Client: The target is a ferrous iron transporter FeoA-like domain-containing protein from bacteria.

Target sequence: MFGFFRKTKTKQCDRNSLFGAEINKAYTIKSIDDGDKEMVHFLNTLGCYAGESITVVSVLSDTFVISIKDARYSIDSDLAKTVLLN

Starting nanobody binder, numbered sequentially along its chain: QVQLVESGGGLVQAGGSLRLSCAASGRDFPFLLMGWYRQAPGKQRELVAAINKDGSTNYGDFVKGRFTISRGNAKNTVYLQMNSLSVEDTAVYYCAASSAVPEDISLVSAMPFMYWGQGTQVTVSS

A model of the two together, with the target as the first chain:
């Protein structure tokens, strides 16, 4: 009797995240990776939800300057990778 | 899992000095922002000092000149050197860290931090 099933790892595709976004192009947030609850909560506090607009203004040394709801923040690459784009 | 551990708190006489330390684990590269907050009994938690990865700093209005925040040589380590302590400095001091910083660090007091330590007690006796 045999019945092993492999579960799909859904967190491996990060090329459609803020990490890979074009500079000065507005994107719509698709979802936020929920692997770190503190990161999700923090992003929600800034107004980062599915359907909201976000723009990467500049990138230097793995630091991303973003604009969300008319405010600018520098975020690191770990946080940028959690923001998935349409 | 990010964890912040404070140390260096204790009892000190008024006019004395104390150095707080905080180390973060669960992270392979530097946080963009680390800082110290304090909360005295019956008061709101307030910013003491914050330091960006680039070394720029922001201090609460009450601490300029007496306290100095610095980053340590070890990754994700921050210190608070506290001099000329008075009874009003008695509080629990919390280390905090974030993967984000506002473009102008002078606005950091209005931004929520992502991670917090458990706090270390500082008691200044007269």
């Amino acid at each position: 009797m045999f019945g092993f099933f492999r579960k799909t790892k859904t967190k491996q595709c990060d090329r459609n995240s803020l990490f890979g976004a074009e500079i000065n192009k507005a994107y719509t947030i698709k979802s936020i990776d929920d692997g770190d609850k503190e990161m999700v909560h923090f992003l929600n506090t800034l107004g980062c939800y599915a359907g909201e607009s976000i723009t990467v203004v500049s990138v230097l040394s793995d630091t991303f300057v973003i604009s969300i709801k008319d405010a600018r923040y520098s975020i690191d690459s770990d946080l940028a990778k959690t923001v998935l784009l349409n | 899992q990010v964890q912040l551990v404070e140390s260096g708190g204790g009892l000190v006489q008024a006019g004395g000095s104390l150095r707080l330390s905080c180390a973060a684990s669960g992270r392979d590269f530097p946080f963009l922002l680390m800082g110290w907050y304090r909360q005295a009994p019956g008061k709101q938690r307030e910013l003491v000092a914050a330091i960006n990865k680039d070394g720029s700093t922001n201090y609460g209005d009450f601490v300029k000149g007496r306290f100095t925040i610095s980053r340590g040589n070890a990754k994700n380590t921050v210190y608070l050197q506290m001099n000329s302590l008075s009874v009003e400095d008695t509080a629990v001091y919390y280390c905090a860290a974030s993967s984000a910083v506002p473009e102008d660090i002078s606005l950091v007091s209005a931004m929520p931090f992502m991670y917090w330590g458990q706090g270390t007690q500082v008691t200044v006796s007269s």

Consultant: All structures and outcomes here are computed predictions, with no experimental confirmation.

Client: As a first step, how would M111W change the interaction with the target?

Consultant: It would strengthen it, according to the prediction, so this variant becomes the parent sequence on which the next step builds. In the binder's CDR3 loop, M111 lies against target F42 and Y73. Tryptophan keeps both partners, and its broad ring probably covers these aromatic residues better than a slender methionine. Binder V101 also settles against target S74.

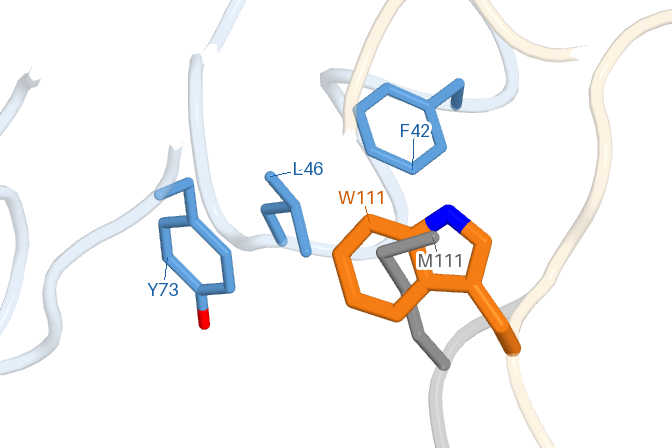
M111W beside target F42, L46 and Y73, with the old side chain gray, the new one orange and target residues blue. In every panel, a dashed line is a polar contact in that particular model; only those that persist from model to model count as bonds in the text.

Client: Explain what S99N+V108S+W111D+P112L does to binding.

Consultant: It greatly impairs predicted binding, so the parent sequence stays. Within CDR3, D111 only grazes target F42 and T45, and a charge probably suits that greasy patch poorly. N99 keeps the backbone hydrogen bond to target D76 but loses serine's additional one. L112 shifts from target F42 and T45 to Y73, while position 108 has no steady contact either way. The blame can't be assigned to one replacement.

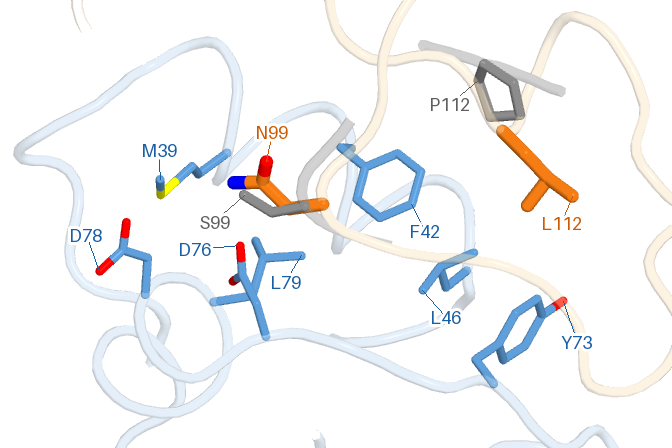
S99N+P112L with target F42, Y73, D76 and L79.

Client: What happens to binding if we go with M114F+Y115N?

Consultant: Predicted binding gets much weaker, and the pair is dropped. In the parent CDR3, M114 rests on target F42 and L79, while Y115 hydrogen-bonds to target D36 and touches E38. The variant can't be placed reliably on the target, so there are no new contacts to explain the loss.

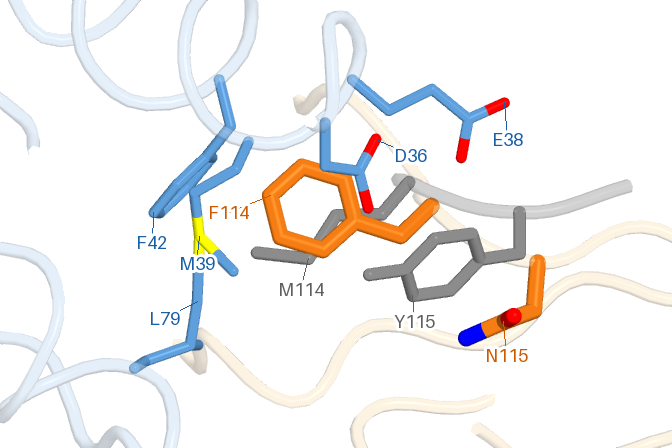
M114F+Y115N with target D36, E38, F42 and L79.

Client: Does L32H+E103Y retain, exceed or fall short of the parent sequence's binding?

Consultant: It falls far short in the prediction and isn't kept. L32, in CDR1, fits against target T63, S74, I75 and D76; histidine loses the S74 contact. In CDR3, E103 only brushes target R72, whereas tyrosine lies against V65 and R72 and forms a backbone hydrogen bond with the latter. A polar ring may be a poor substitute for leucine, though this step doesn't separate the two effects.

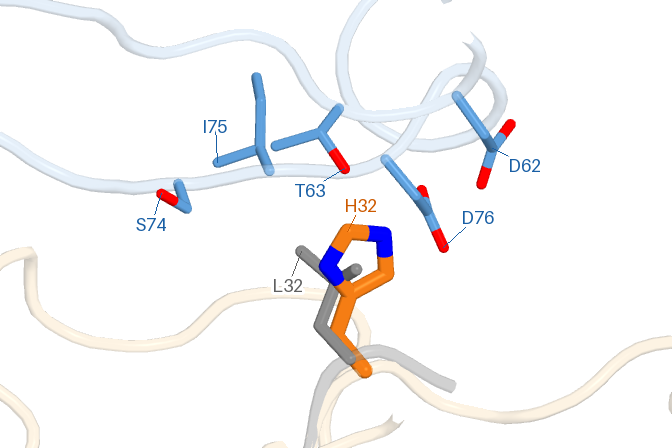
L32H with target T63, S74, I75 and D76.

Client: If the parent sequence acquires D28T+N52L+S99K+P112M, which direction would binding move?

Consultant: Upward, the prediction says, and all four replacements join the parent sequence. In CDR3, K99 keeps serine's backbone bond to target D76, adds salt bridges to D76 and D78, and lies along M39 and L79. Lysine plausibly suits this spot because its hydrocarbon stem can meet nonpolar residues while its charged tip reaches the acids. Binder M112 keeps target F42 and trades T45 for Y73. T28 in CDR1 skims target D78, and L52 in CDR2 has no steady contact. No single replacement can take the credit.

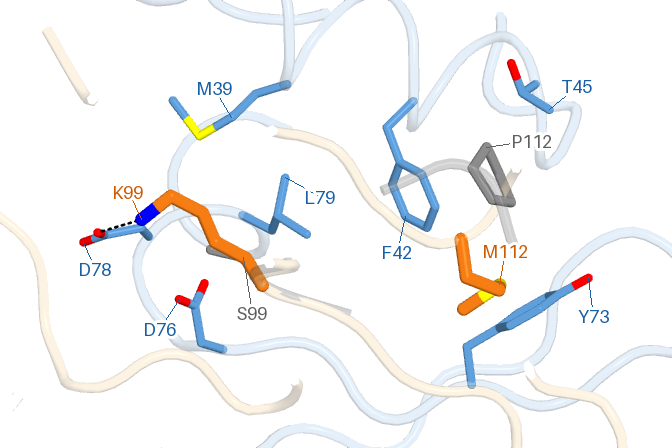
S99K+P112M with target M39, F42, Y73, D76 and D78.

Client: How would V101S+E103V change the interaction?

Consultant: It is predicted to strengthen it, and both CDR3 replacements are carried forward. S101 holds the same backbone hydrogen bond to the target strand at S74 as valine. V103 gives up glutamate's backbone bond to target R72 but rests against both R72 and Y73, perhaps a better nonpolar fit. Binder P102 and M112 lose packing, however, so the contacts explain the gain only partly.

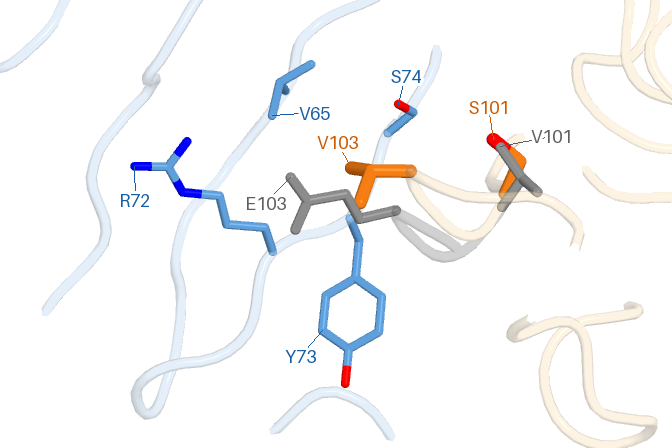
V101S+E103V with target V65, R72, Y73 and S74.

Client: Explain the effect of L32H+K53R+S101I+W111F on binding.

Consultant: It severely impairs modelled binding, so the parent sequence stands. Binder W111 now spans target F42, T45, L46 and Y73, whereas the smaller phenylalanine just brushes F42. H32 makes only faint contacts where leucine sits snugly, and R53 in CDR2 loses a light touch on target T63. I101 keeps its backbone bond and adds packing with target T63 and S74, apparently too little to compensate.

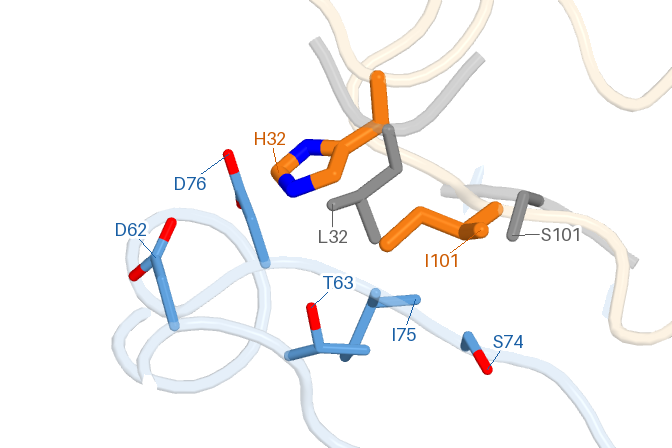
L32H+S101I with target D62, T63, S74 and D76.

Client: What happens if we go with F29S+K99R+S101V+W111R?

Consultant: Binding is expected to get far weaker, and none of these is adopted. R111 scarcely reaches target F42, giving up tryptophan's broad coverage. R99 forms a salt bridge with target D76 but lacks lysine's contacts with M39, D78 and L79. V101 keeps the backbone bond, and CDR1 position 29 has no steady contact before or after. Lost nonpolar packing is a plausible cause.

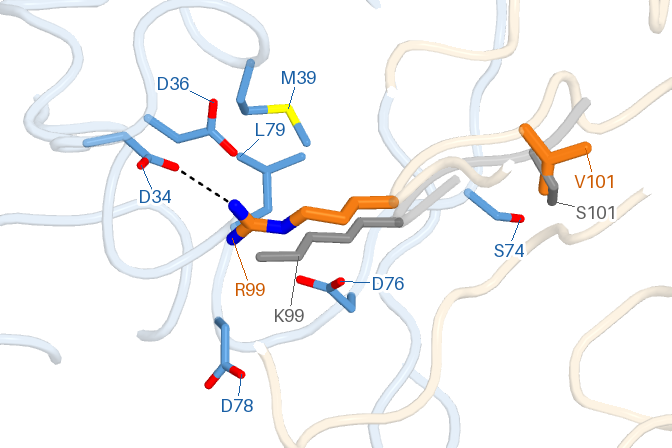
K99R+S101V with target M39, S74, D76, D78 and L79.

Client: Does S101G retain, exceed or fall short of the parent sequence's binding?

Consultant: It retains about the same predicted binding, and the parent sequence keeps serine. Glycine makes the same hydrogen bond to target S74, and binder V103 picks up target V65. Since the bond at 101 joins two backbones, the serine side chain appears dispensable.

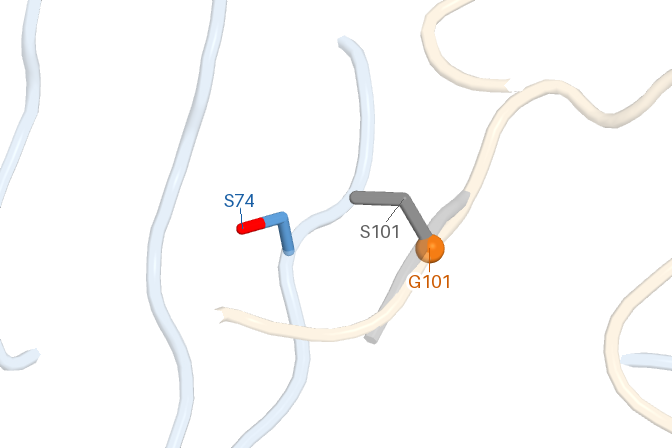
S101G with target S74.

Client: Suppose the parent sequence acquires R27Q+W111Y. Which way would binding move?

Consultant: Probably nowhere; the prediction stays roughly flat, and the parent sequence is unchanged. In CDR1, Q27 replaces arginine's salt bridges to target D76 and D78 with glancing contacts. Y111 only skims target F42, L46 and Y73. Meanwhile, binder K99 gains a salt bridge to target D76, and both it and binder F29 settle against target D78. Those gains may offset the losses, but the contacts don't clearly explain the tie.

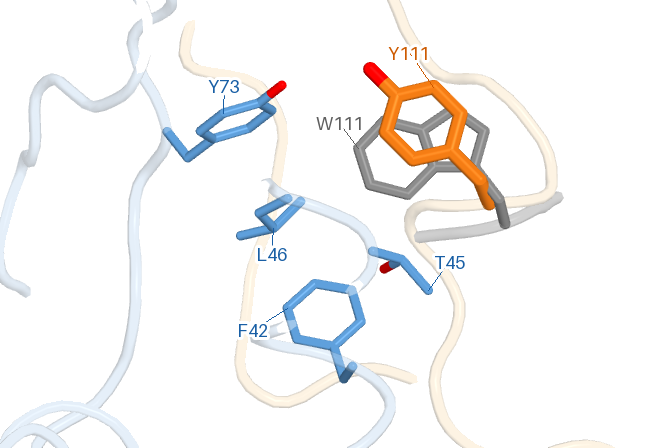
W111Y with target F42, T45, L46 and Y73.

Client: How would R27K+F29I+A100R+M114V change the interaction?

Consultant: It would weaken it greatly, by the prediction, and the set is discarded. In the parent CDR3, A100 tucks against target F42 and I75, and M114 covers target M39, F42 and L79. Arginine could crowd the first site and valine underfill the second. That is conjecture, since no dependable arrangement emerges and the CDR1 replacements may matter too.

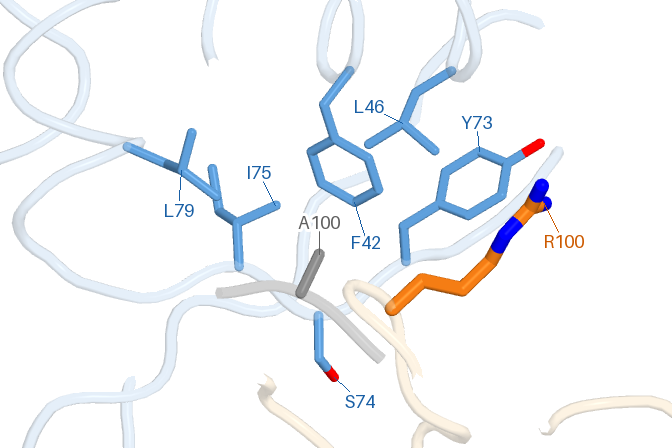
A100R with target F42, L46, Y73 and I75.

Client: Explain what L32V+A100R+S101G+V103P does to binding.

Consultant: It sharply impairs computed binding, so we keep the parent sequence. R100 meets target F42 and Y73 instead of F42 and I75, V32 loses target T63 and D76, and P103 loses target Y73. G101 holds its backbone bond, but the binder shifts, and its K99 loses the backbone bond to target D76 and the salt bridge to D78. Since S101G alone is tolerated, suspicion falls on the other replacements.

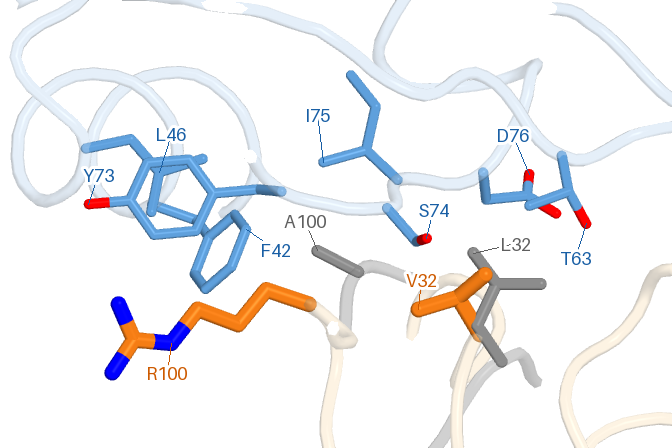
L32V+A100R with target F42, T63, Y73, I75 and D76.

Client: What happens to binding with A100K+M112V?

Consultant: It gets much weaker in the prediction, and neither replacement is kept. The variant has no trustworthy placement to inspect. In the parent sequence, M112 hardly meets target F42 and Y73, while A100 sits directly against F42 and I75, so a long, charged side chain at 100 seems the likelier problem.

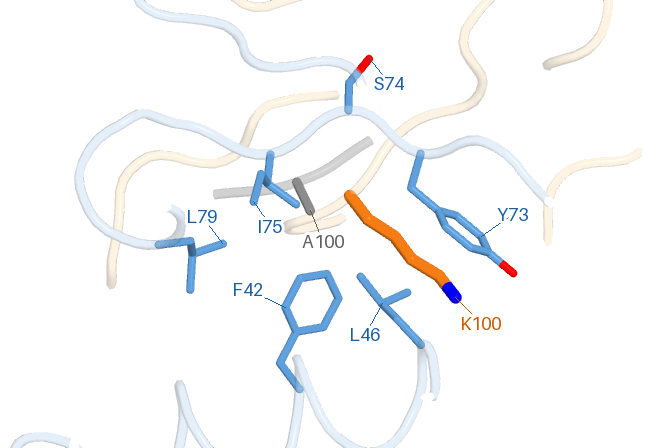
A100K with target F42, Y73, I75 and L79.

Client: Does K99F retain, exceed or fall short of the parent sequence's binding?

Consultant: It is predicted to fall far short, so lysine stays. Phenylalanine preserves the backbone bond to target D76 and the packing with M39 and D76, but loses the D78 salt bridge and the L79 contact. This lone replacement suggests that nonpolar bulk is not enough beside the target's acidic pair, where a flexible, positive side chain seems to fit better.

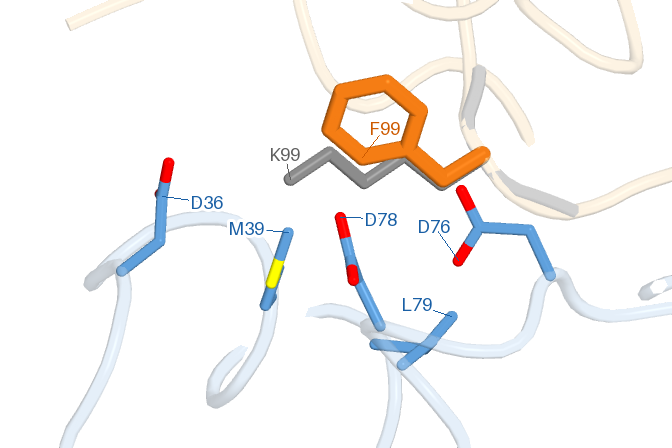
K99F with target M39, D76, D78 and L79.

Client: If the parent sequence takes on L32F+A100H+S101V+W111F, where would binding go?

Consultant: Steeply downward, by the prediction, so the set is left behind. The complex is too uncertain to supply new contacts. The binder gains rings at 32 and 100, whose parent residues both touch target I75, and has a smaller ring at 111, which normally covers target F42 and Y73. Crowding and lost coverage are both possible. Valine at 101 makes the usual backbone bond in earlier designs, so it seems less suspect.

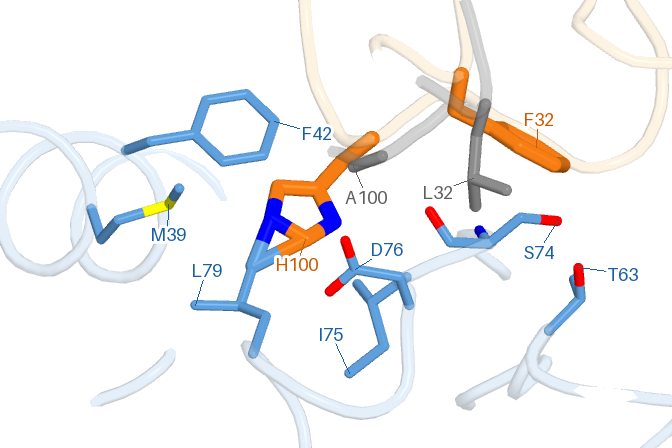
L32F+A100H with target F42, T63, I75 and D76.

Client: How would L32Y change the interaction?

Consultant: It would weaken the modelled interaction considerably, and leucine stays. Tyrosine adds hydrogen bonds to the target backbone at D62 and T63 and to the T63 side chain. Yet it loses leucine's contact with target S74, and binder M114 comes off target L79. The larger ring may disturb how the binder sits, a cost that extra hydrogen bonds need not repay.

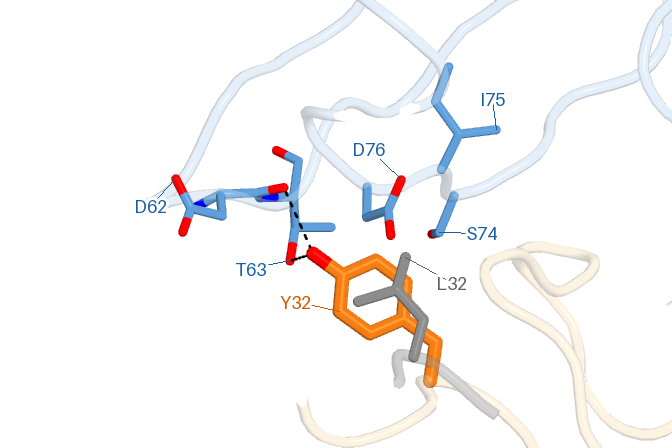
L32Y with target D62, T63, S74, I75 and D76.

Client: Explain what A100V does to binding.

Consultant: It strongly impairs predicted binding, so alanine remains. Valine keeps target F42 and I75 and also reaches L46 and Y73, but binder M114 loses target L79, and binder Y115 loses target E38. The likely reading is that even a little extra bulk here lifts another part of CDR3 away. That fits the poor showing of every variant with arginine, lysine or histidine at 100.

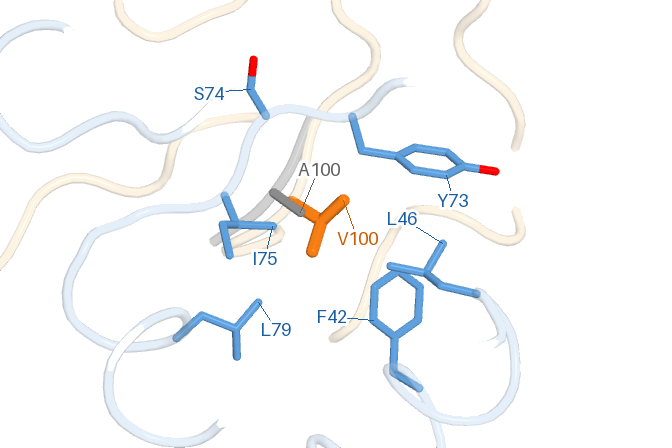
A100V with target F42, L46, Y73, I75 and L79.

Client: Which design comes out best overall?

Consultant: The one carrying D28T+N52L+S99K+V101S+E103V+M111W+P112M. It is predicted to bind far better than the starting nanobody, and its interface is modelled with confidence.

Final sequence: QVQLVESGGGLVQAGGSLRLSCAASGRTFPFLLMGWYRQAPGKQRELVAAILKDGSTNYGDFVKGRFTISRGNAKNTVYLQMNSLSVEDTAVYYCAASKASPVDISLVSAWMFMYWGQGTQVTVSS

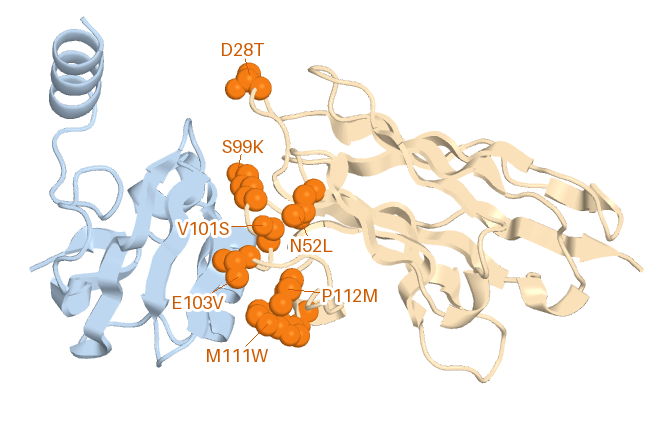
The whole final complex, with the target pale blue, the binder pale orange and side chains that differ from the start as orange spheres.

Client: What does this target want from a binder?

Consultant: The predictions favor a CDR3 that pairs with the target's strand, through backbone bonds from binder 99 to target D76 and from binder 101 to target S74, while covering the nonpolar surface around target F42.

At binder 99 they favor lysine, which combines packing with a salt bridge to target D78. Position 100 does best as a small alanine, while 101 accepts serine or glycine. At 111 they favor a large aromatic over target F42, T45, L46 and Y73: tryptophan beats methionine, and tyrosine holds level when paired with R27Q. At 32, no variant tried matches leucine against target T63, S74, I75 and D76.

Other binder contacts are never tested alone: V103 on target R72 and Y73, M114 on target M39, F42 and L79, and Y115 on target E38. Binder R27 bridges to target D76 and D78 but may be replaceable.

In the binder, the predictions argue against extra bulk at 100, rings at 32 and phenylalanine at 99. On the evidence of combined replacements only, they also disfavor a charge at 111 and changes to M114 and Y115. They favor a fit that keeps the whole loop seated over added contacts at any one position.